User: The target is a DUF4911 domain-containing protein from unclassified Caudoviricetes, the tailed phages.
Target sequence: MLEFKIKCVRGRRMYKLFSFLREVLYGRGVISSTVIDWELGEITLSIFAPGEEETLTEEIKQYCEQHSSLTFLS
The starting binder is an antibody Fv, a heavy and a light variable domain, with each chain numbered sequentially from its own first residue.
Starting sequences: VH: QVQLQESGAEVMKPGASVKISCKATGYIFTNYDIEWVKQRPGHGLEWIGEIDLGYGFIYYNEKFKGKATFTADTSSNTAYMQLSSLTSEDSAVYYCARDDDDDVYWGQGTTLTVSS VL: DIELTQSPATLSVTPGDSVSLSCRASQSVNSDLHWYQQKSHESPRLLIKYANERASGIPSRFSGSGSGTDFTLSINSVETEDFGMYFCQQVNSYPLTFGGGTKLEIK

Predicted complex (target, then binder):
Amino acid sequence: MLEFKIKCVRGRRMYKLFSFLREVLYGRGVISSTVIDWELGEITLSIFAPGEEETLTEEIKQYCEQHSSLTFLS
Amino acid sequence: QVQLQESGAEVMKPGASVKISCKATGYIFTNYDIEWVKQRPGHGLEWIGEIDLGYGFIYYNEKFKGKATFTADTSSNTAYMQLSSLTSEDSAVYYCARDDDDDVYWGQGTTLTVSS
Amino acid sequence: DIELTQSPATLSVTPGDSVSLSCRASQSVNSDLHWYQQKSHESPRLLIKYANERASGIPSRFSGSGSGTDFTLSINSVETEDFGMYFCQQVNSYPLTFGGGTKLEIK
């Protein structure tokens, strides 16, 4: 079970982040829980993706690095 | 330097379709979105929608669903918007824009005139 | 859809005056609001991004403030090149929307 915390400071980017997650997880895993702190802009995700943990972590980190409104926290 | 070059002015008849192009230079095309905006005199600016060129996500303003269709050709770094079933209401200047979390860059605009 | 109401519709001033333009959103857009200038026959020019950040190359006489639903564009000591249309745009939620604009004109 992977757990990520991502800071997102832009409303539109948050929608796009979930579109990206839906695409990258297709056939590889599922989001098992999502907690959003709207005031802080922090998203905590739990992802079930057996055998894909290292690769998915890197892809998600790279996506966050591409977008200045996103910060990969943990 | 980021630059968006749109296709030239179009004069079309009602009922026709038109395809407006937006060629991007100065950045990695698939890393950013292209948005489309309509401007008519007296009606201000209307957001038509956007295409995410990396992952293929497309969002249309509900007002333009069925009217506008977005496509892109990544080999030529060109985004397209097709407008179908043209009416005089479609006469406008159409802009493409690259909008990301940091900056916005606009094309020069394409004037479309629909007349009988 | 989030409606943006700009006021006043027209603002007549003499060069050297300082002015404020208002943009009010029908619901919170946090700080996800842009300000544009548009002169006749030109594309919009980004002035202020995300409520209060000047875009590259924009003179310091332009500033933005506000968050949530009430936003202000301020122009300190208007210059002759500043006359034209000013639009706000919210970029928080789909569909993205623009205000109706404020025309800044010479008195």
Every structure and every binding effect discussed here is computed by models, not measured in a laboratory.
The first trial pairs heavy D102I, in CDR-H3, with light N92L, in CDR-L3. How does it compare with the start?

Model: It is predicted to bind more weakly, so the start remains the current lead. Heavy D102 hydrogen-bonds to target S68, and I102 has only a marginal contact there, probably because its side chain is purely hydrocarbon. Light N92 pairs with target R12 backbone to backbone, and L92 keeps that link. Light D32 also stops packing against target R10. The two changes come together, so neither can be blamed alone.

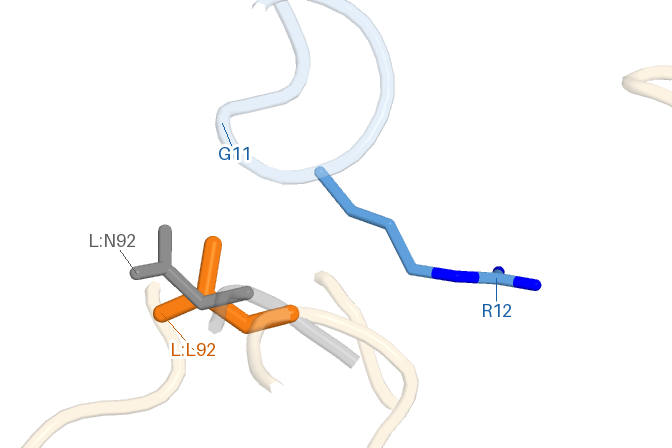
Light N92L beside target G11 and R12, with the old side chain in gray, the new one in orange and the target's residues in blue. Here and below, any dashes link polar atoms that lie close in one sampled model; the text counts only contacts that most of the models share.

User: Next, heavy E35R in CDR-H1 is combined with heavy D102G in CDR-H3. E35 forms a salt bridge with target R12, and D102 is the partner of S68. What happens?

Model: The modelled interface deteriorates badly, and the lead stays as it was. The model no longer places the antibody with any confidence, so there are no new contacts to interpret. A likely contributor is charge: R35 would put a positive side chain where a negative one met target R12. G102 has no side chain to offer S68, but the trial can't divide the damage between the two.

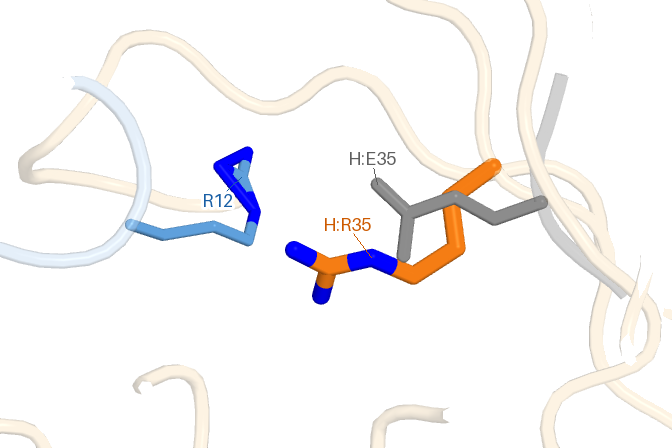
Heavy E35R beside target R12.

User: Now heavy E50D, in CDR-H2, goes with light Y94E, in CDR-L3. E50 bridges target R12 and K16, while Y94 packs on R12 and Y15. Does swapping in these acids help?

Model: No, this pair is predicted to bind more weakly than the current lead, still the start. D50 keeps both salt bridges. E94 gains one with target R12 but gives up the packing on R12 and Y15, perhaps because it has no aromatic ring to cover them. Light D32 also loses its packing and its salt bridge with R10. The contacts make Y94E the more visible disturbance, without proving it the cause.

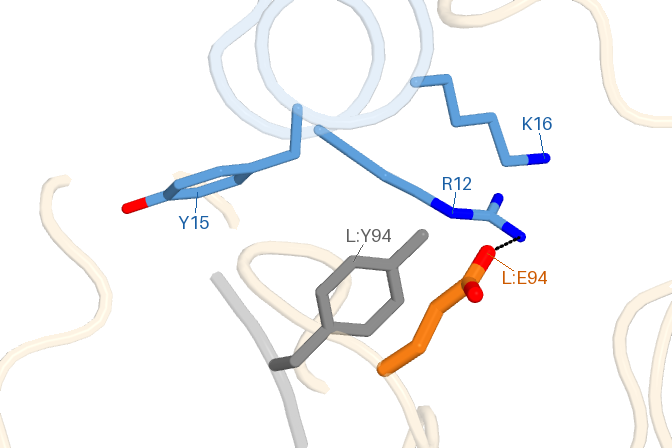
Light Y94E beside target R12, Y15 and K16.

User: What about heavy D102N with light Y94V? One replaces an acid with its amide, the other an aromatic ring with a small hydrophobic group.

Model: The start stays in front, because the double change makes the modelled interface worse. N102 still hydrogen-bonds to target S68. V94 touches Y15 but no longer packs on R12, which fits its smaller size. On the other side of the light chain, D32 loses its packing and salt bridge with R10. Again the two changes can't be separated.

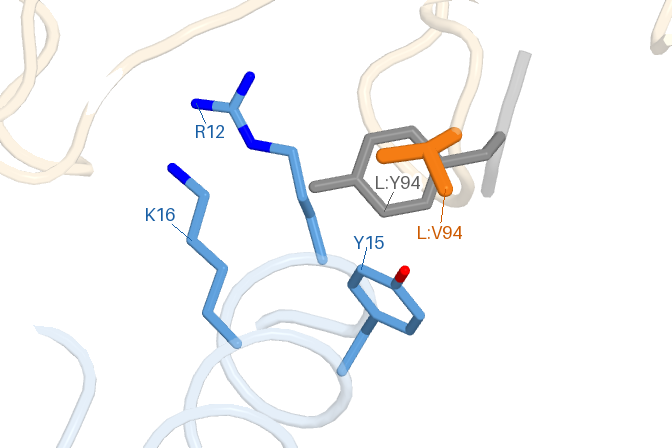
Light Y94V beside target R12, Y15 and K16.

User: Then take heavy D102 by itself and make it D102Q. Is a longer amide tolerated opposite S68?

Model: This single change is predicted to bind far more weakly, and it is not carried forward. The model finds no placement it trusts, so the hydrogen bond to target S68 can't be counted on. N102 kept that bond in the previous trial, so the extra length of glutamine may matter more than the missing charge, though that is only an inference.

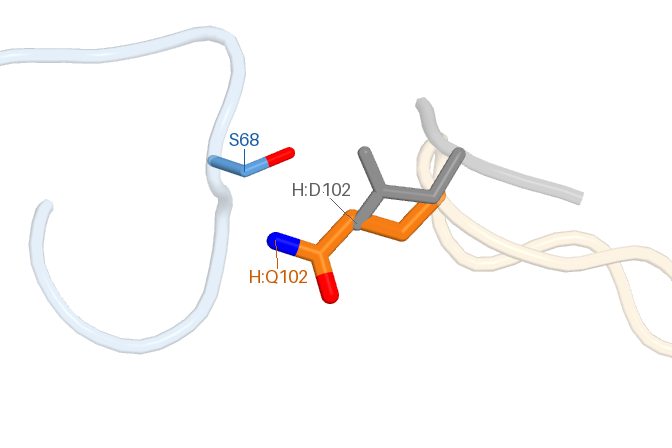
Heavy D102Q beside target S68.

User: Turning to the light chain, the next trial joins D32N in CDR-L1 with L96I in CDR-L3. D32 packs on target R10, forms a salt bridge with it and hydrogen-bonds to the backbone of G11. L96 packs on R12. How does the pair fare?

Model: Much worse: the predicted binding drops sharply and the lead is unchanged. No trustworthy placement remains for either residue. N32 lacks the negative charge that answers R10, which is a plausible reason. L96I is a subtler swap between two hydrophobic side chains, but its share of the loss is unknown.

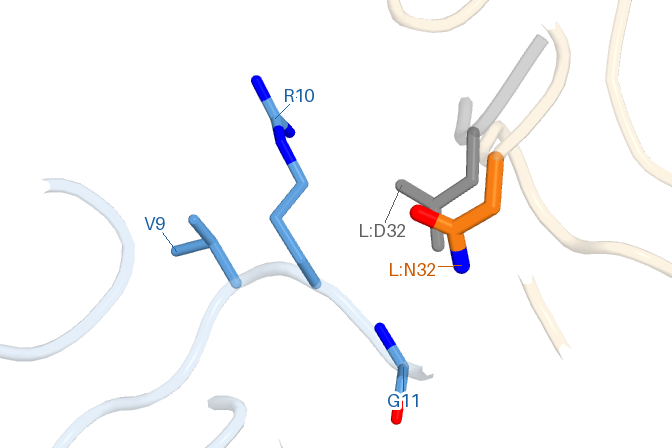
Light D32N beside target V9, R10 and G11.

User: Heavy F57P is next, on its own in CDR-H2, where F57 packs on target S19. Can proline take its place?

Model: Proline is predicted to bind more weakly here, so F57 stays. P57 still packs on target S19, and the only other difference is that light D32 no longer packs on R10. Losing the aromatic ring may cost something, but these contacts explain the result only in part.

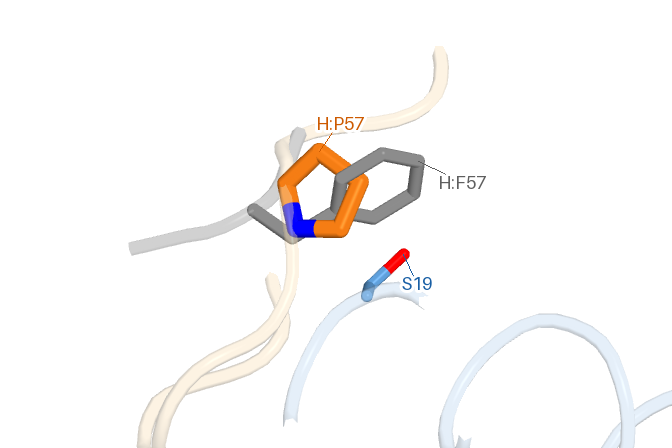
Heavy F57P beside target S19.

User: Now two heavy-chain changes away from any steady contact: I28T in CDR-H1 and I58L in CDR-H2. Do they do anything?

Model: They do: the modelled interface improves, and the start with I28T and I58L becomes the current lead. Neither position has a steady target contact before or after the change, so the contacts don't explain the gain. Nor does the trial show whether one change or both deserve the credit.

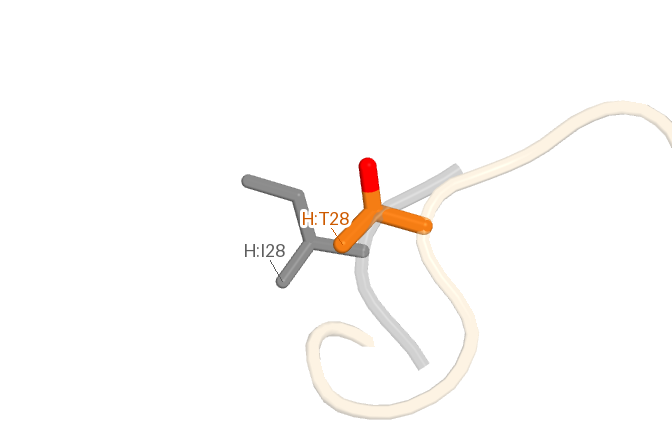
Heavy I28T, with no target residue close enough to be drawn.

User: On that new lead, light Y50W in CDR-L2 is tried with light Y94W in CDR-L3. Y50 packs on target R10. Does more aromatic surface pay off?

Model: Not in the predictions, which give weaker binding than the current lead, so both tyrosines stay. W50 still packs on target R10, and W94 covers R12 and Y15 while reaching K16. The backbone of light V91 also gains a hydrogen bond to R12. Against that, heavy D102 loses S68, light S31 loses a hydrogen bond to R10, and light D32 loses its packing on R10. The bulk of tryptophan may disturb these neighbours, though which one is responsible is unclear.

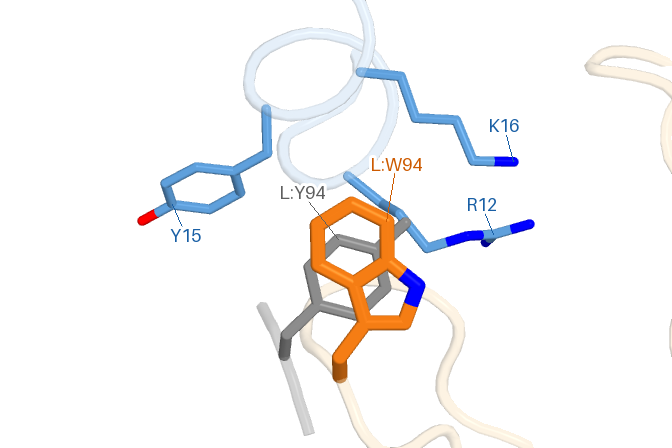
Light Y94W beside target R12, Y15 and K16.

User: The next trial combines heavy G54K in CDR-H2, at a site without a steady contact, and heavy D99S in CDR-H3, where D99 forms a salt bridge with target R12. What is the outcome?

Model: The pair is predicted to bind more tightly, and both changes join the current lead. K54 only brushes target Q66. S99 replaces the salt bridge to R12 with a hydrogen bond. Heavy E35 and E50 also pair with R12, so a third acid may be dispensable, but that doesn't account for an actual gain, and the two changes aren't tested apart.

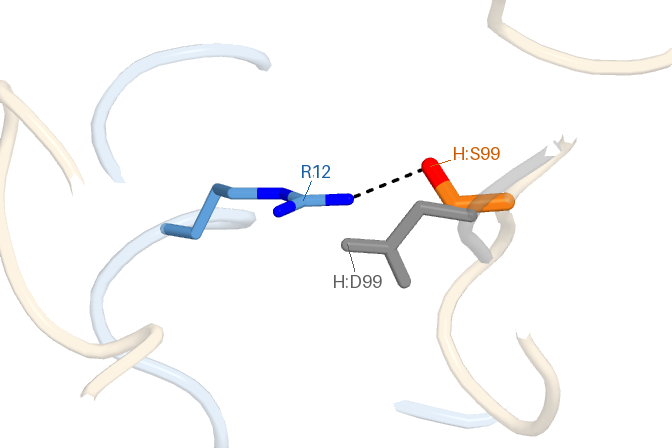
Heavy D99S beside target R12.

User: From this lead, heavy Y55S and Y59Q alter two CDR-H2 tyrosines. Y55 now packs on target F20 and Y63 and hydrogen-bonds to Q66; Y59 packs on K16 and hydrogen-bonds to S19. Can smaller or more polar side chains do their work?

Model: Apparently not, since the modelled interface deteriorates severely and both tyrosines are retained. S55 reaches only target S19, and Q59 has no steady contact. The whole pose shifts: heavy E35 loses its salt bridge with R12, and heavy F57 comes off F20 and E23. K54 moves onto F20 and Y63, and D33 packs on K16, but this doesn't compensate. The likeliest reason is the loss of aromatic surface, shared between the two positions in an unknown proportion.

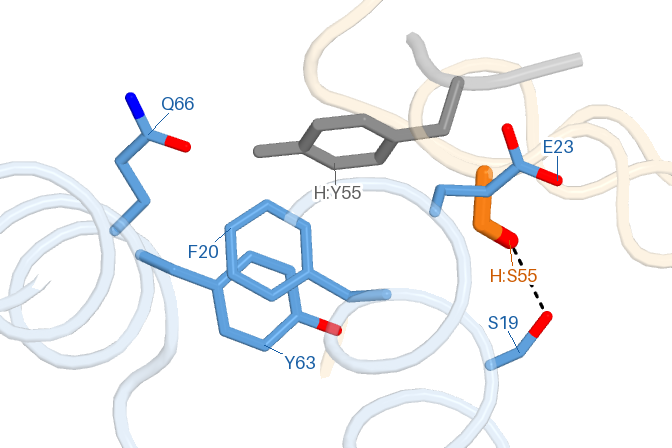
Heavy Y55S beside target S19, F20, E23, Y63 and Q66.

User: What if heavy D33H, in CDR-H1, is paired with S99K, in CDR-H3? D33 has a salt bridge with target K16, and S99 a hydrogen bond to R12.

Model: Predicted binding falls steeply, and neither change is kept. The model offers no reliable placement for H33 or K99. Charge gives a reasonable inference: H33 gives up the acid that pairs with K16, and K99 adds a positive charge near the positive R12. Which matters more can't be told.

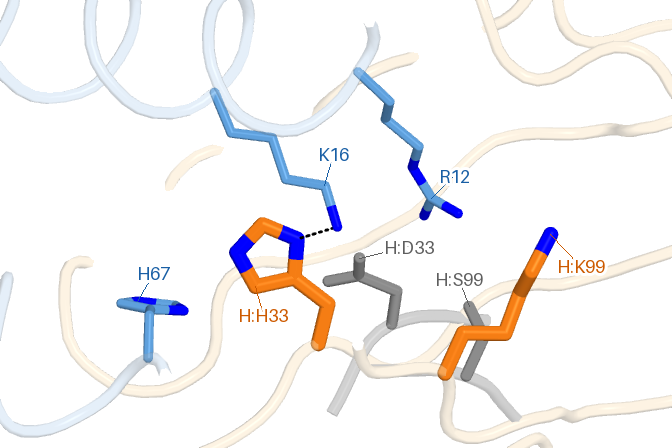
Heavy D33H and S99K beside target R12, K16 and H67.

User: Light Y50F is a gentler change, removing just the hydroxyl of the CDR-L2 tyrosine that packs on target R10. Is the hydroxyl needed?

Model: The prediction is essentially level with the current lead, so Y50 stays without being shown to be superior. F50 packs on target R10 just as Y50 does. This suggests that the ring does the work at this position and the hydroxyl adds little.

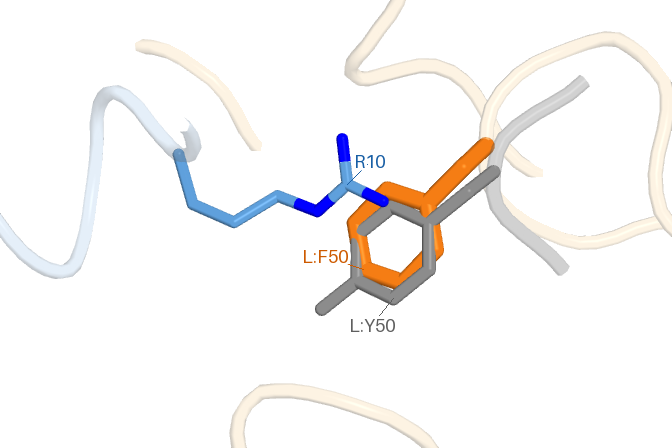
Light Y50F beside target R10.

User: Heavy D100N, in CDR-H3, is next. D100 has only a slight contact with target R12. Does removing its charge matter?

Model: It does: the change is predicted to bind more tightly and is carried forward. N100 has no steady target contact, so no new interaction explains the benefit. Possibly, one charge fewer eases repulsion within this acidic loop, which still has D101 and D102 at the target.

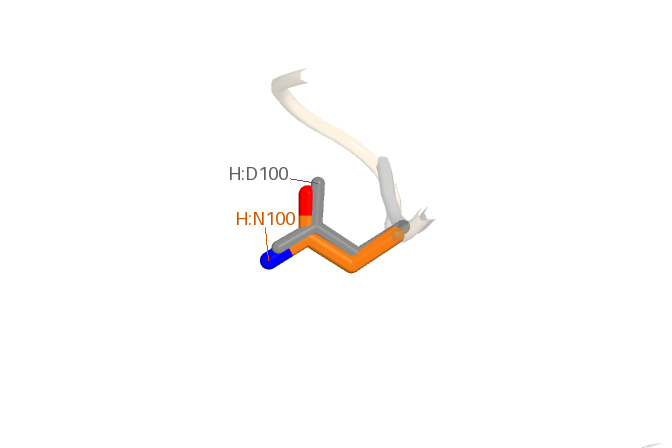
Heavy D100N, with no target residue close enough to be drawn.

User: Heavy F57 packs on target S19, F20 and E23 in the current lead. What does F57N do there?

Model: It is predicted to bind far more weakly, so F57 stays. N57 has little more than a glancing contact with target S19, and the packing on F20 and E23 is gone. A small polar side chain probably can't replace the ring's hydrophobic surface.

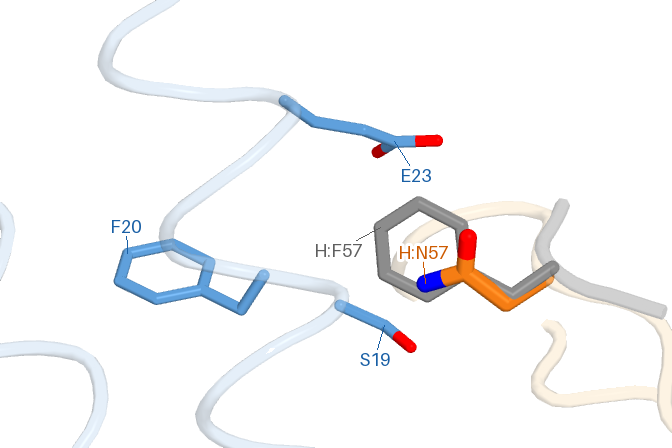
Heavy F57N beside target S19, F20 and E23.

User: Which design finishes as the best?

Model: The lead carrying heavy I28T, I58L, G54K, D99S and D100N, with the light chain unchanged. It is predicted to bind far more tightly than the start.
Final sequences: VH: QVQLQESGAEVMKPGASVKISCKATGYTFTNYDIEWVKQRPGHGLEWIGEIDLKYGFLYYNEKFKGKATFTADTSSNTAYMQLSSLTSEDSAVYYCARSNDDDVYWGQGTTLTVSS VL: DIELTQSPATLSVTPGDSVSLSCRASQSVNSDLHWYQQKSHESPRLLIKYANERASGIPSRFSGSGSGTDFTLSINSVETEDFGMYFCQQVNSYPLTFGGGTKLEIK

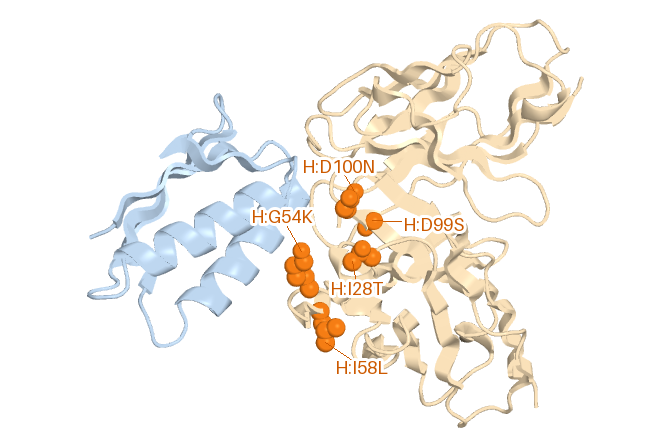
The whole final complex, with the target in pale blue, the binder in pale orange and the side chains that differ from the start as orange spheres.

User: So what does this target want from a binder?

Model: The predictions favor acids facing its basic patch. In the final model, heavy E35 and E50 pair with target R12, heavy D33 and E50 with K16, heavy D101 with R13, and light D32 and E53 with R10. Changes that remove or reverse the charge at heavy 35, heavy 33 or light 32 all accompany large predicted losses, though always alongside a second change. E53 and D101 are never varied, so their importance is inferred from contacts alone.

More acid isn't always better. Heavy D99S appears in an improved pair, and D100N helps by itself, so CDR-H3 needn't be acidic throughout. A lysine at heavy 99, near R12, looks risky.

The second need is aromatic surface. Heavy Y55 and F57 cover target F20, with Y55 also reaching Y63, while heavy Y59 packs on K16. At 57, proline is predicted to be worse and asparagine far worse; at 55 and 59, serine and glutamine fail together. On the light chain, a tyrosine or phenylalanine at 50 suits R10. Y94 is best left as it is: glutamate, valine and tryptophan there all come with weaker predicted binding, each in a paired trial.

Heavy D102 should keep its short acid for S68, as glutamine alone is predicted to be very costly. Finally, positions without steady contacts, such as heavy 28, 58 and 100, are still worth exploring, even when the contacts can't say why a change helps.